Q: What chemical problem does this site on the bacterial UPF0102 protein A2278_06070 pose for a 63-residue minibinder?

The target sequence is: MPDTRGVGGLGEKIASDFLKKSGYRVIEKNFRSRYGEIDIIALDGQDIVFVEVKLRNNLSFGSGREAVSPAKQLRIIKSAVDYIKKKSLEGRNVRFDVIEVCGRRDTVEHIKSAFGSSRLYTL

The starting binder is: SDIRQRAYDVIDRLLNDEPFDREEVREVMRELKRQARIDPAHATEYSMLLLVAQDDYARVLRQ

Co-folded model of the target and the binder:
């Protein structure tokens, strides 16, 4: 069903609650642009953080290590630029995070700066 | 002034198929690349903006 793509209702709620308990302010959920969707958008102090939520039914540490594909990264990044401009949030530091939620447990893994900064050494 | 503000404005025009100045787009992309090198604390934002500008500018040029 299309409404579960990019939106894991339970997983997204768990991730959102985790972020709030961690001191983030969640400002948007399920933002859609012409380029793609962003699951959660939050503020971490001065940082604007775009979060991809991955729902995993896994029993091992390795199942949560899969990177967001380059194509999906680009769609998220384009959507983020669109969001920032439309909401007048220019000038904030930007971060792209992944939160992995393990099935029906209250365990999450928050991977900060999961993508978008691979060019730090491009001198 | 702030290259990031210029970049968002340019990208917005490209994404919305609004009139734009090709030389301005090229200038913004060059400056983003330069800033990513000399201001690594903000490299993620510069790289994000550069990637989007490059992709959308290439798209527009193919039309």
């Amino acid at each position: 069903m299309p409404d579960t793509r990019g939106v894991g209702g339970l997983g997204e709620k768990i991730a959102s609650d985790f972020l709030k308990k961690s001191g983030y302010r969640v400002i948007e959920k399920n933002f859609r642009s012409r380029y793609g969707e962003i699951d959660i958008i939050a503020l971490d102090g001065q940082d604007i953080v775009f979060v991809e939520v991955k729902l995993r039914n896994n029993l091992s540490f390795g199942s949560g290590r899969e990177a967001v594909s380059p194509a999906k990264q680009l769609r998220i990044i384009k959507s983020a630029v669109d969001y920032i401009k439309k909401k007048s949030l220019e000038g904030r530091n930007v971060r792209f995070d992944v939160i992995e939620v393990c099935g029906r447990r209250d365990t999450v893994e928050h991977i900060k700066s999961a993508f978008g900064s691979s060019r730090l050494y491009t001198l | 002034s702030d290259i990031r503000q210029r970049a968002y404005d340019v990208i917005d025009r490209l994404l919305n198929d609004e009139p734009f100045d090709r030389e301005e787009v090229r200038e913004v992309m060059r400056e983003l690349k330069r800033q990513a090198r000399i201001d690594p604390a903000h490299a993620t934002e510069y790289s994000m903006l550069l990637l989007v500008a490059q992709d959308d500018y290439a798209r527009v040029l193919r039309q």

A: The binder has to cover a hydrophobic patch while accommodating the charges around it. The target's I77, V81 and I84 lie on a helix, beside V94 and F96 on a strand, with K78, K85, E90 and the loop residue Y35 nearby. The starting binder meets this surface mainly with helices 1 and 3. Every structure and effect described here comes from a computer model's assessment of the interface, not from measurement. Each mutant is compared with the baseline, the best design up to that point.

Q: What does L15W do in the binder's first helix?

A: It ranks higher than the start and becomes the baseline. Leucine rests against the target's R34 and Y35, whereas tryptophan lies against Y35 alone. The gain may come from the kind of contact, since a broad aromatic ring offers a good surface for a tyrosine to meet.

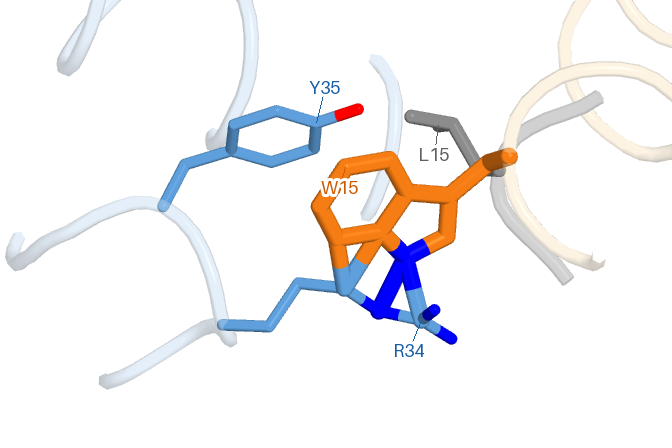
L15W beside target R34 and Y35, with the old side chain gray, the new one orange and target residues blue. In every panel, a dashed line is a polar contact in that particular model; the discussion ignores those that don't recur across predictions.

Q: How does M48G, in helix 3, fare?

A: It is predicted to be strongly deleterious, so M48 stays. Methionine spans the target's I77, V81, I84, V94 and F96, while glycine only grazes I77 and V81. The binder's D55 also loses its packing against target K78. Removing the side chain probably leaves a hollow in the hydrophobic center, and glycine may destabilize the helix too.

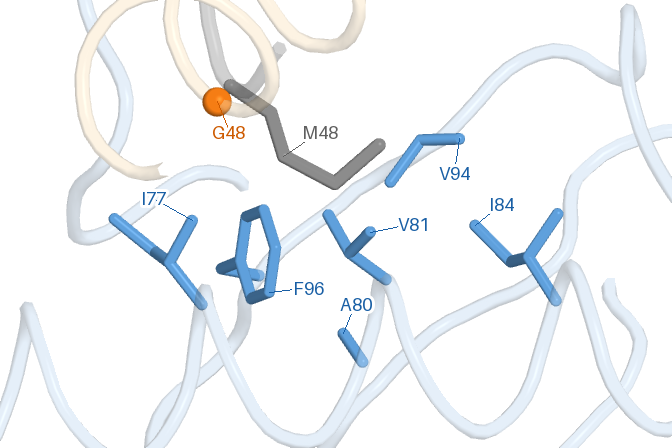
M48G with target I77, A80, V81, I84, V94 and F96.

Q: What about W15F?

A: The prediction is neutral, and tryptophan is retained. Phenylalanine keeps the contact with target Y35 and adds R34, while the binder's Y8, T44 and E45 lose their packing on target I84, F96 and V94, respectively. Phenylalanine has the same partners as leucine yet ranks alongside tryptophan, which suggests that aromatic character is what helps here.

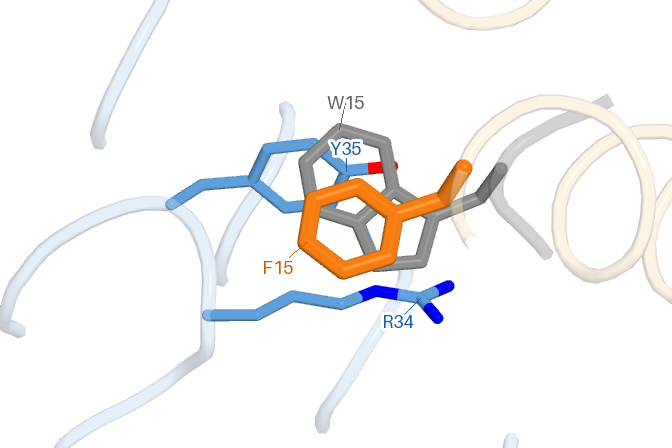
W15F next to target R34 and Y35.

Q: And I11W, also in helix 1?

A: This mutant is predicted to bind much worse and is set aside. Isoleucine sits against the target's V81, but tryptophan finds no lasting contact with the target. A likely reading is that the large ring cannot fit the space that a compact, branched side chain fills.

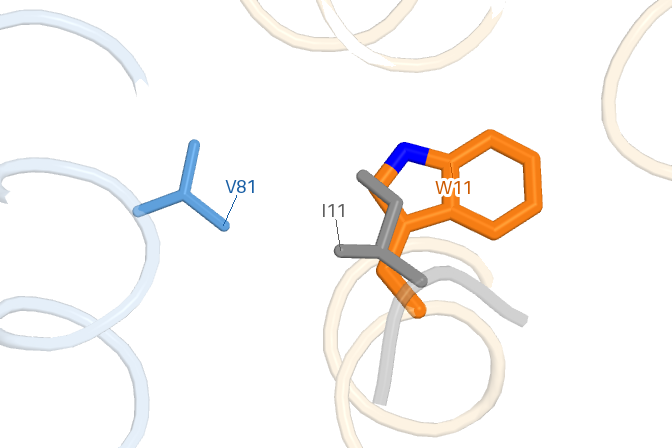
I11W and target V81.

Q: What happens with R37M, in helix 2?

A: The ranking hardly moves, so R37 remains. Although this arginine hydrogen-bonds to the backbone of target T122 in the starting design, it has no consistent partner in the current baseline. Neither does methionine, so the charge seems to matter little.

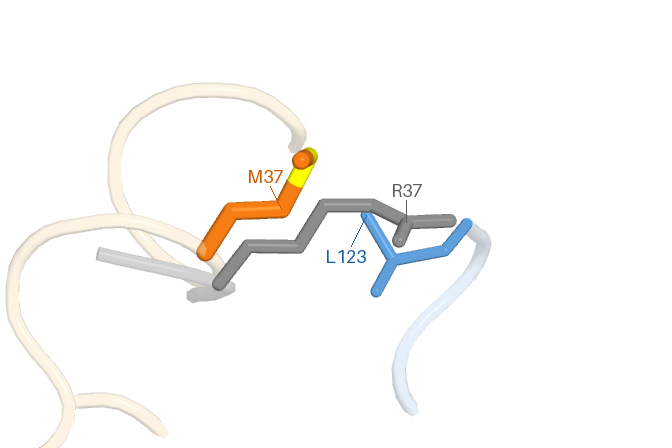
R37M shown with target L123.

Q: How does A41T, in the loop before helix 3, compare?

A: It ranks about level with the baseline and is not adopted. Alanine and threonine both just brush the target's N93, so the added hydroxyl appears to contribute little. The binder's L50 gains a contact with target T122, without evident benefit.

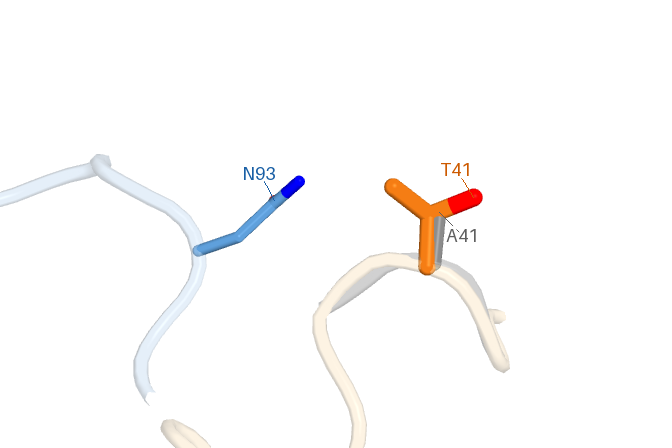
A41T near target N93.

Q: What is the effect of P40K, in the same loop?

A: It is predicted to be harmless, though it brings no gain, and proline stays. Neither residue engages the target consistently, which may be why a rigid ring can give way to a flexible, charged chain.

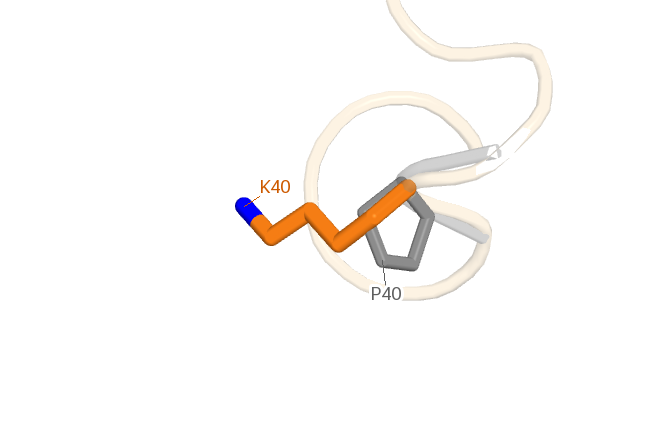
P40K, with no target residue close enough to be drawn.

Q: Where does S47N, in helix 3, rank?

A: About where the baseline does, so serine is kept. Serine only skims the target's G116, whereas asparagine rests against target S118 and hydrogen-bonds to its backbone. The new bond may simply repay the cost of taking those polar groups away from water.

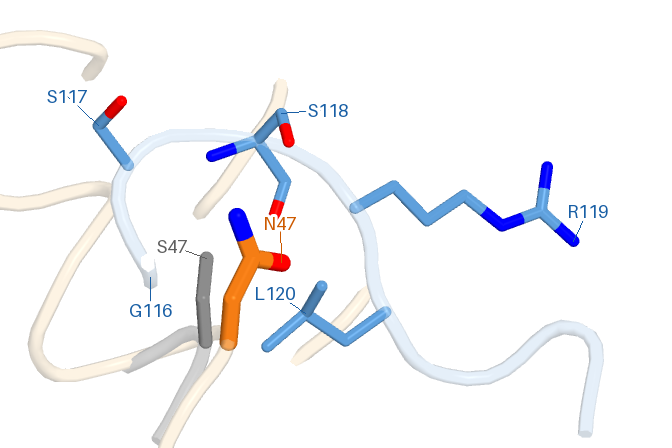
S47N alongside target residues G116 through L120.

Q: What comes of L50W, a turn further along?

A: It is predicted to be neutral and is not carried forward. Leucine has no stable target contact in this baseline. Tryptophan reaches target Y121, but the binder's neighboring L51 comes away from target L74, so one hydrophobic contact may be traded for another.

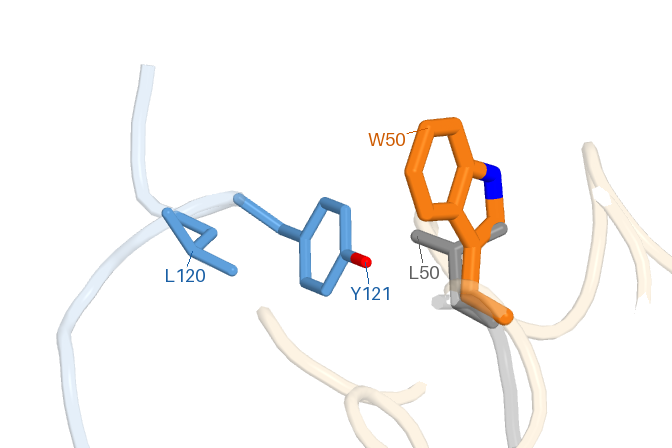
L50W with target L120 and Y121.

Q: How about V52M, in the same helix?

A: It ranks far lower, and V52 stays. Valine nestles against the target's I77 and K78. With methionine, the binder cannot be placed reliably on the target, so there are no new contacts to interpret. The longer chain plausibly crowds a spot where the helices approach closely, but that is an inference from valine's position.

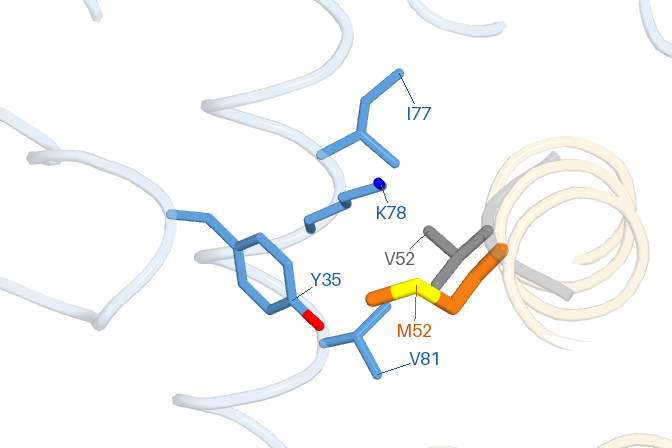
V52M with target Y35, I77, K78 and V81.

Q: What does D56E do, later in helix 3?

A: It is predicted to be beneficial and joins W15 in the baseline. Aspartate and glutamate both form a salt bridge with the target's K78, so the contacts alone do not explain the gain. Glutamate's extra methylene may let the charges meet in a more relaxed geometry.

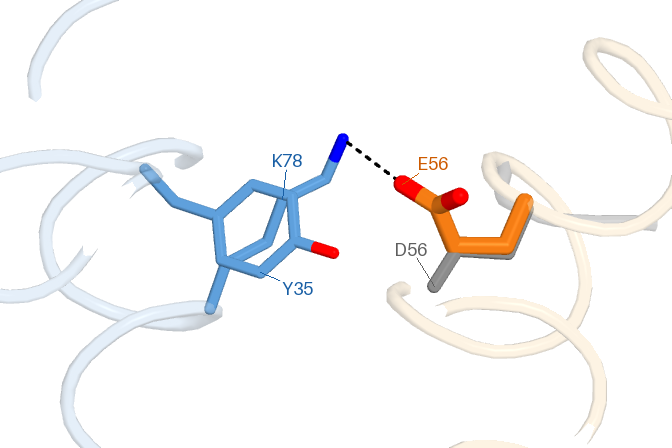
D56E beside target Y35 and K78.

Q: And the nearby mutation Q54R?

A: Predicted binding is essentially unchanged, so the baseline keeps glutamine. Q54 lies against the target's L123, which arginine touches only lightly. That contact seems to add little, and a leucine side chain offers the new charge no partner.

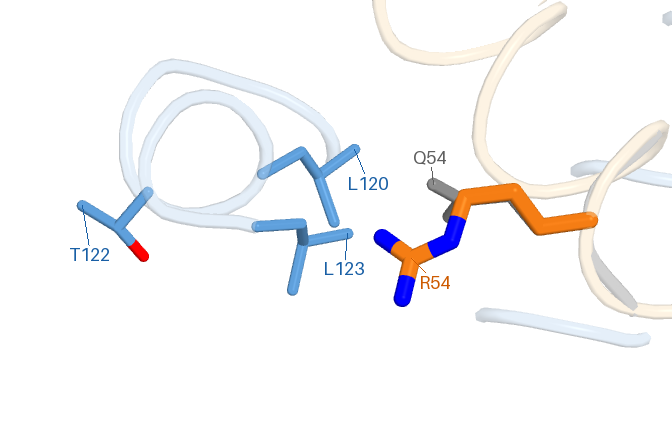
Q54R with target L120, T122 and L123.

Q: How does M48L turn out?

A: It is predicted to be harmless, but with no advantage, and methionine remains. Leucine keeps the target's I77, V94 and F96 while giving up V81 and I84. Elsewhere, binder R4 gains packing on target G91, and binder E56 a hydrogen bond to target Y35. The binder's I11, T44 and E45 lose their packing on target V81, F96 and V94, respectively. Set beside the glycine result, this suggests that position 48 needs hydrophobic bulk but allows some freedom of shape.

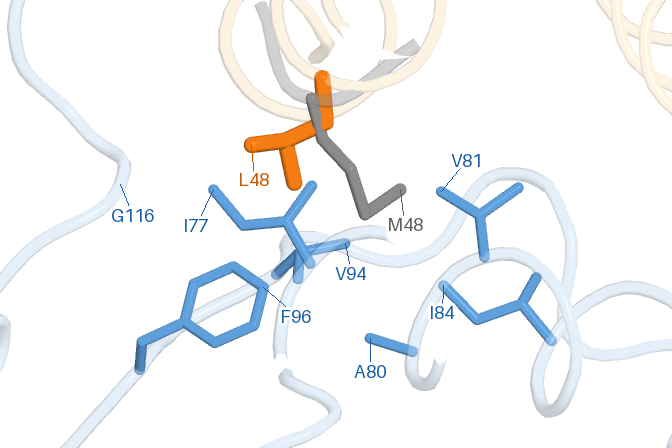
M48L among target I77, V81, I84, V94 and F96.

Q: Back in the loop, what about A41M?

A: It ranks much the same, and alanine is retained. Methionine turns a glancing touch on the target's N93 into real packing. As threonine is also neutral here, this position appears to tolerate different side chains without rewarding them.

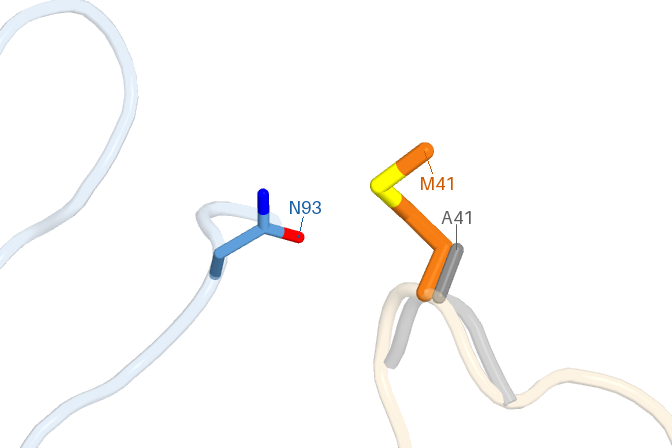
A41M next to target N93.

Q: What is predicted for T44Y, near the start of helix 3?

A: It is expected to be very harmful, so threonine stays. T44 fits against both V94 and F96 on the target's strand, while tyrosine holds only V94. The ring is probably too large to settle where threonine does, and the lost F96 contact may be only part of the cost.

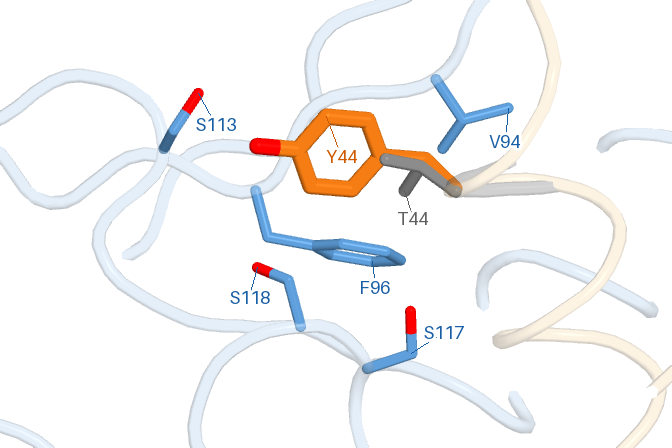
T44Y with target V94, F96, S113, S117 and S118.

Q: How does L50E compare with the baseline?

A: The two rank about equally, and leucine is kept. L50 now just grazes the target's L120, and glutamate has no regular partner. The binder's K33 also loses contact with target L123. With both tryptophan and glutamate tolerated, position 50 looks peripheral to the interface.

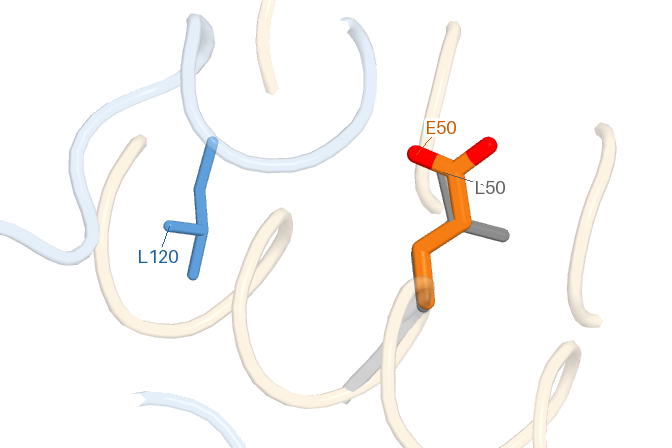
L50E near target L120.

Q: What happens with E45A, early in helix 3?

A: This mutant is predicted to bind better and becomes the baseline. Glutamate hydrogen-bonds to the backbone of target G91 and leans on target V94. Alanine gives up the bond but keeps V94, and the binder's H42 now packs against target N93 and hydrogen-bonds to it. The smaller side chain may let the binder's loop settle closer, and removing a negative charge near target E90 could also help.

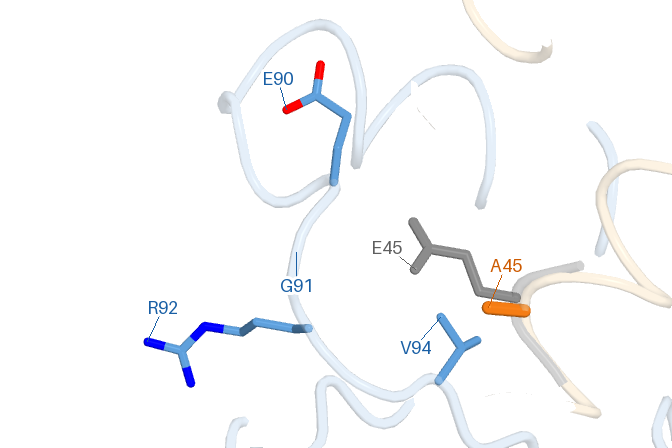
E45A with target E90, G91, R92 and V94.

Q: Which design ranks highest overall?

A: The one carrying L15W, D56E and E45A. It ranks far higher than the start, and its interface is predicted with confidence.

Its sequence is: SDIRQRAYDVIDRLWNDEPFDREEVREVMRELKRQARIDPAHATAYSMLLLVAQDEYARVLRQ

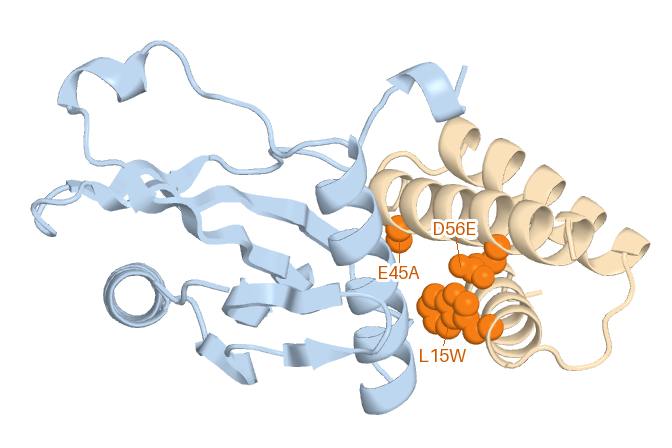
The whole final complex, with the target pale blue, the binder pale orange and side chains that differ from the start as orange spheres.

Q: So what does this target want from a binder?

A: The predictions favor a closely fitted hydrophobic center. Binder position 48 needs a substantial nonpolar side chain, methionine or leucine, over the target's I77, V94 and F96. Around it they favor compact, branched residues: I11 on target V81, T44 on target V94 and F96, and V52 on target I77 and K78. Position 15 does best with an aromatic ring, and in the final model W15 lies against target Y35, K78, V81 and D82.

At the rim, the favored design pairs acids with the target's lysines: D12 with K85, and D55 and E56 with K78. Glutamate is preferred to aspartate at binder position 56, and alanine to glutamate at 45. The binder's Y8 and L51 add packing, although no mutant tests them, or D12 and D55, directly.

The changes to avoid are stripping the side chain from position 48 and putting bulkier ones at 11, 44 or 52. The mutations at binder positions 37, 40, 41, 47, 50 and 54 make little predicted difference, even when they add a contact, so the predictions favor preserving the central fit over reaching for more contacts at the edges.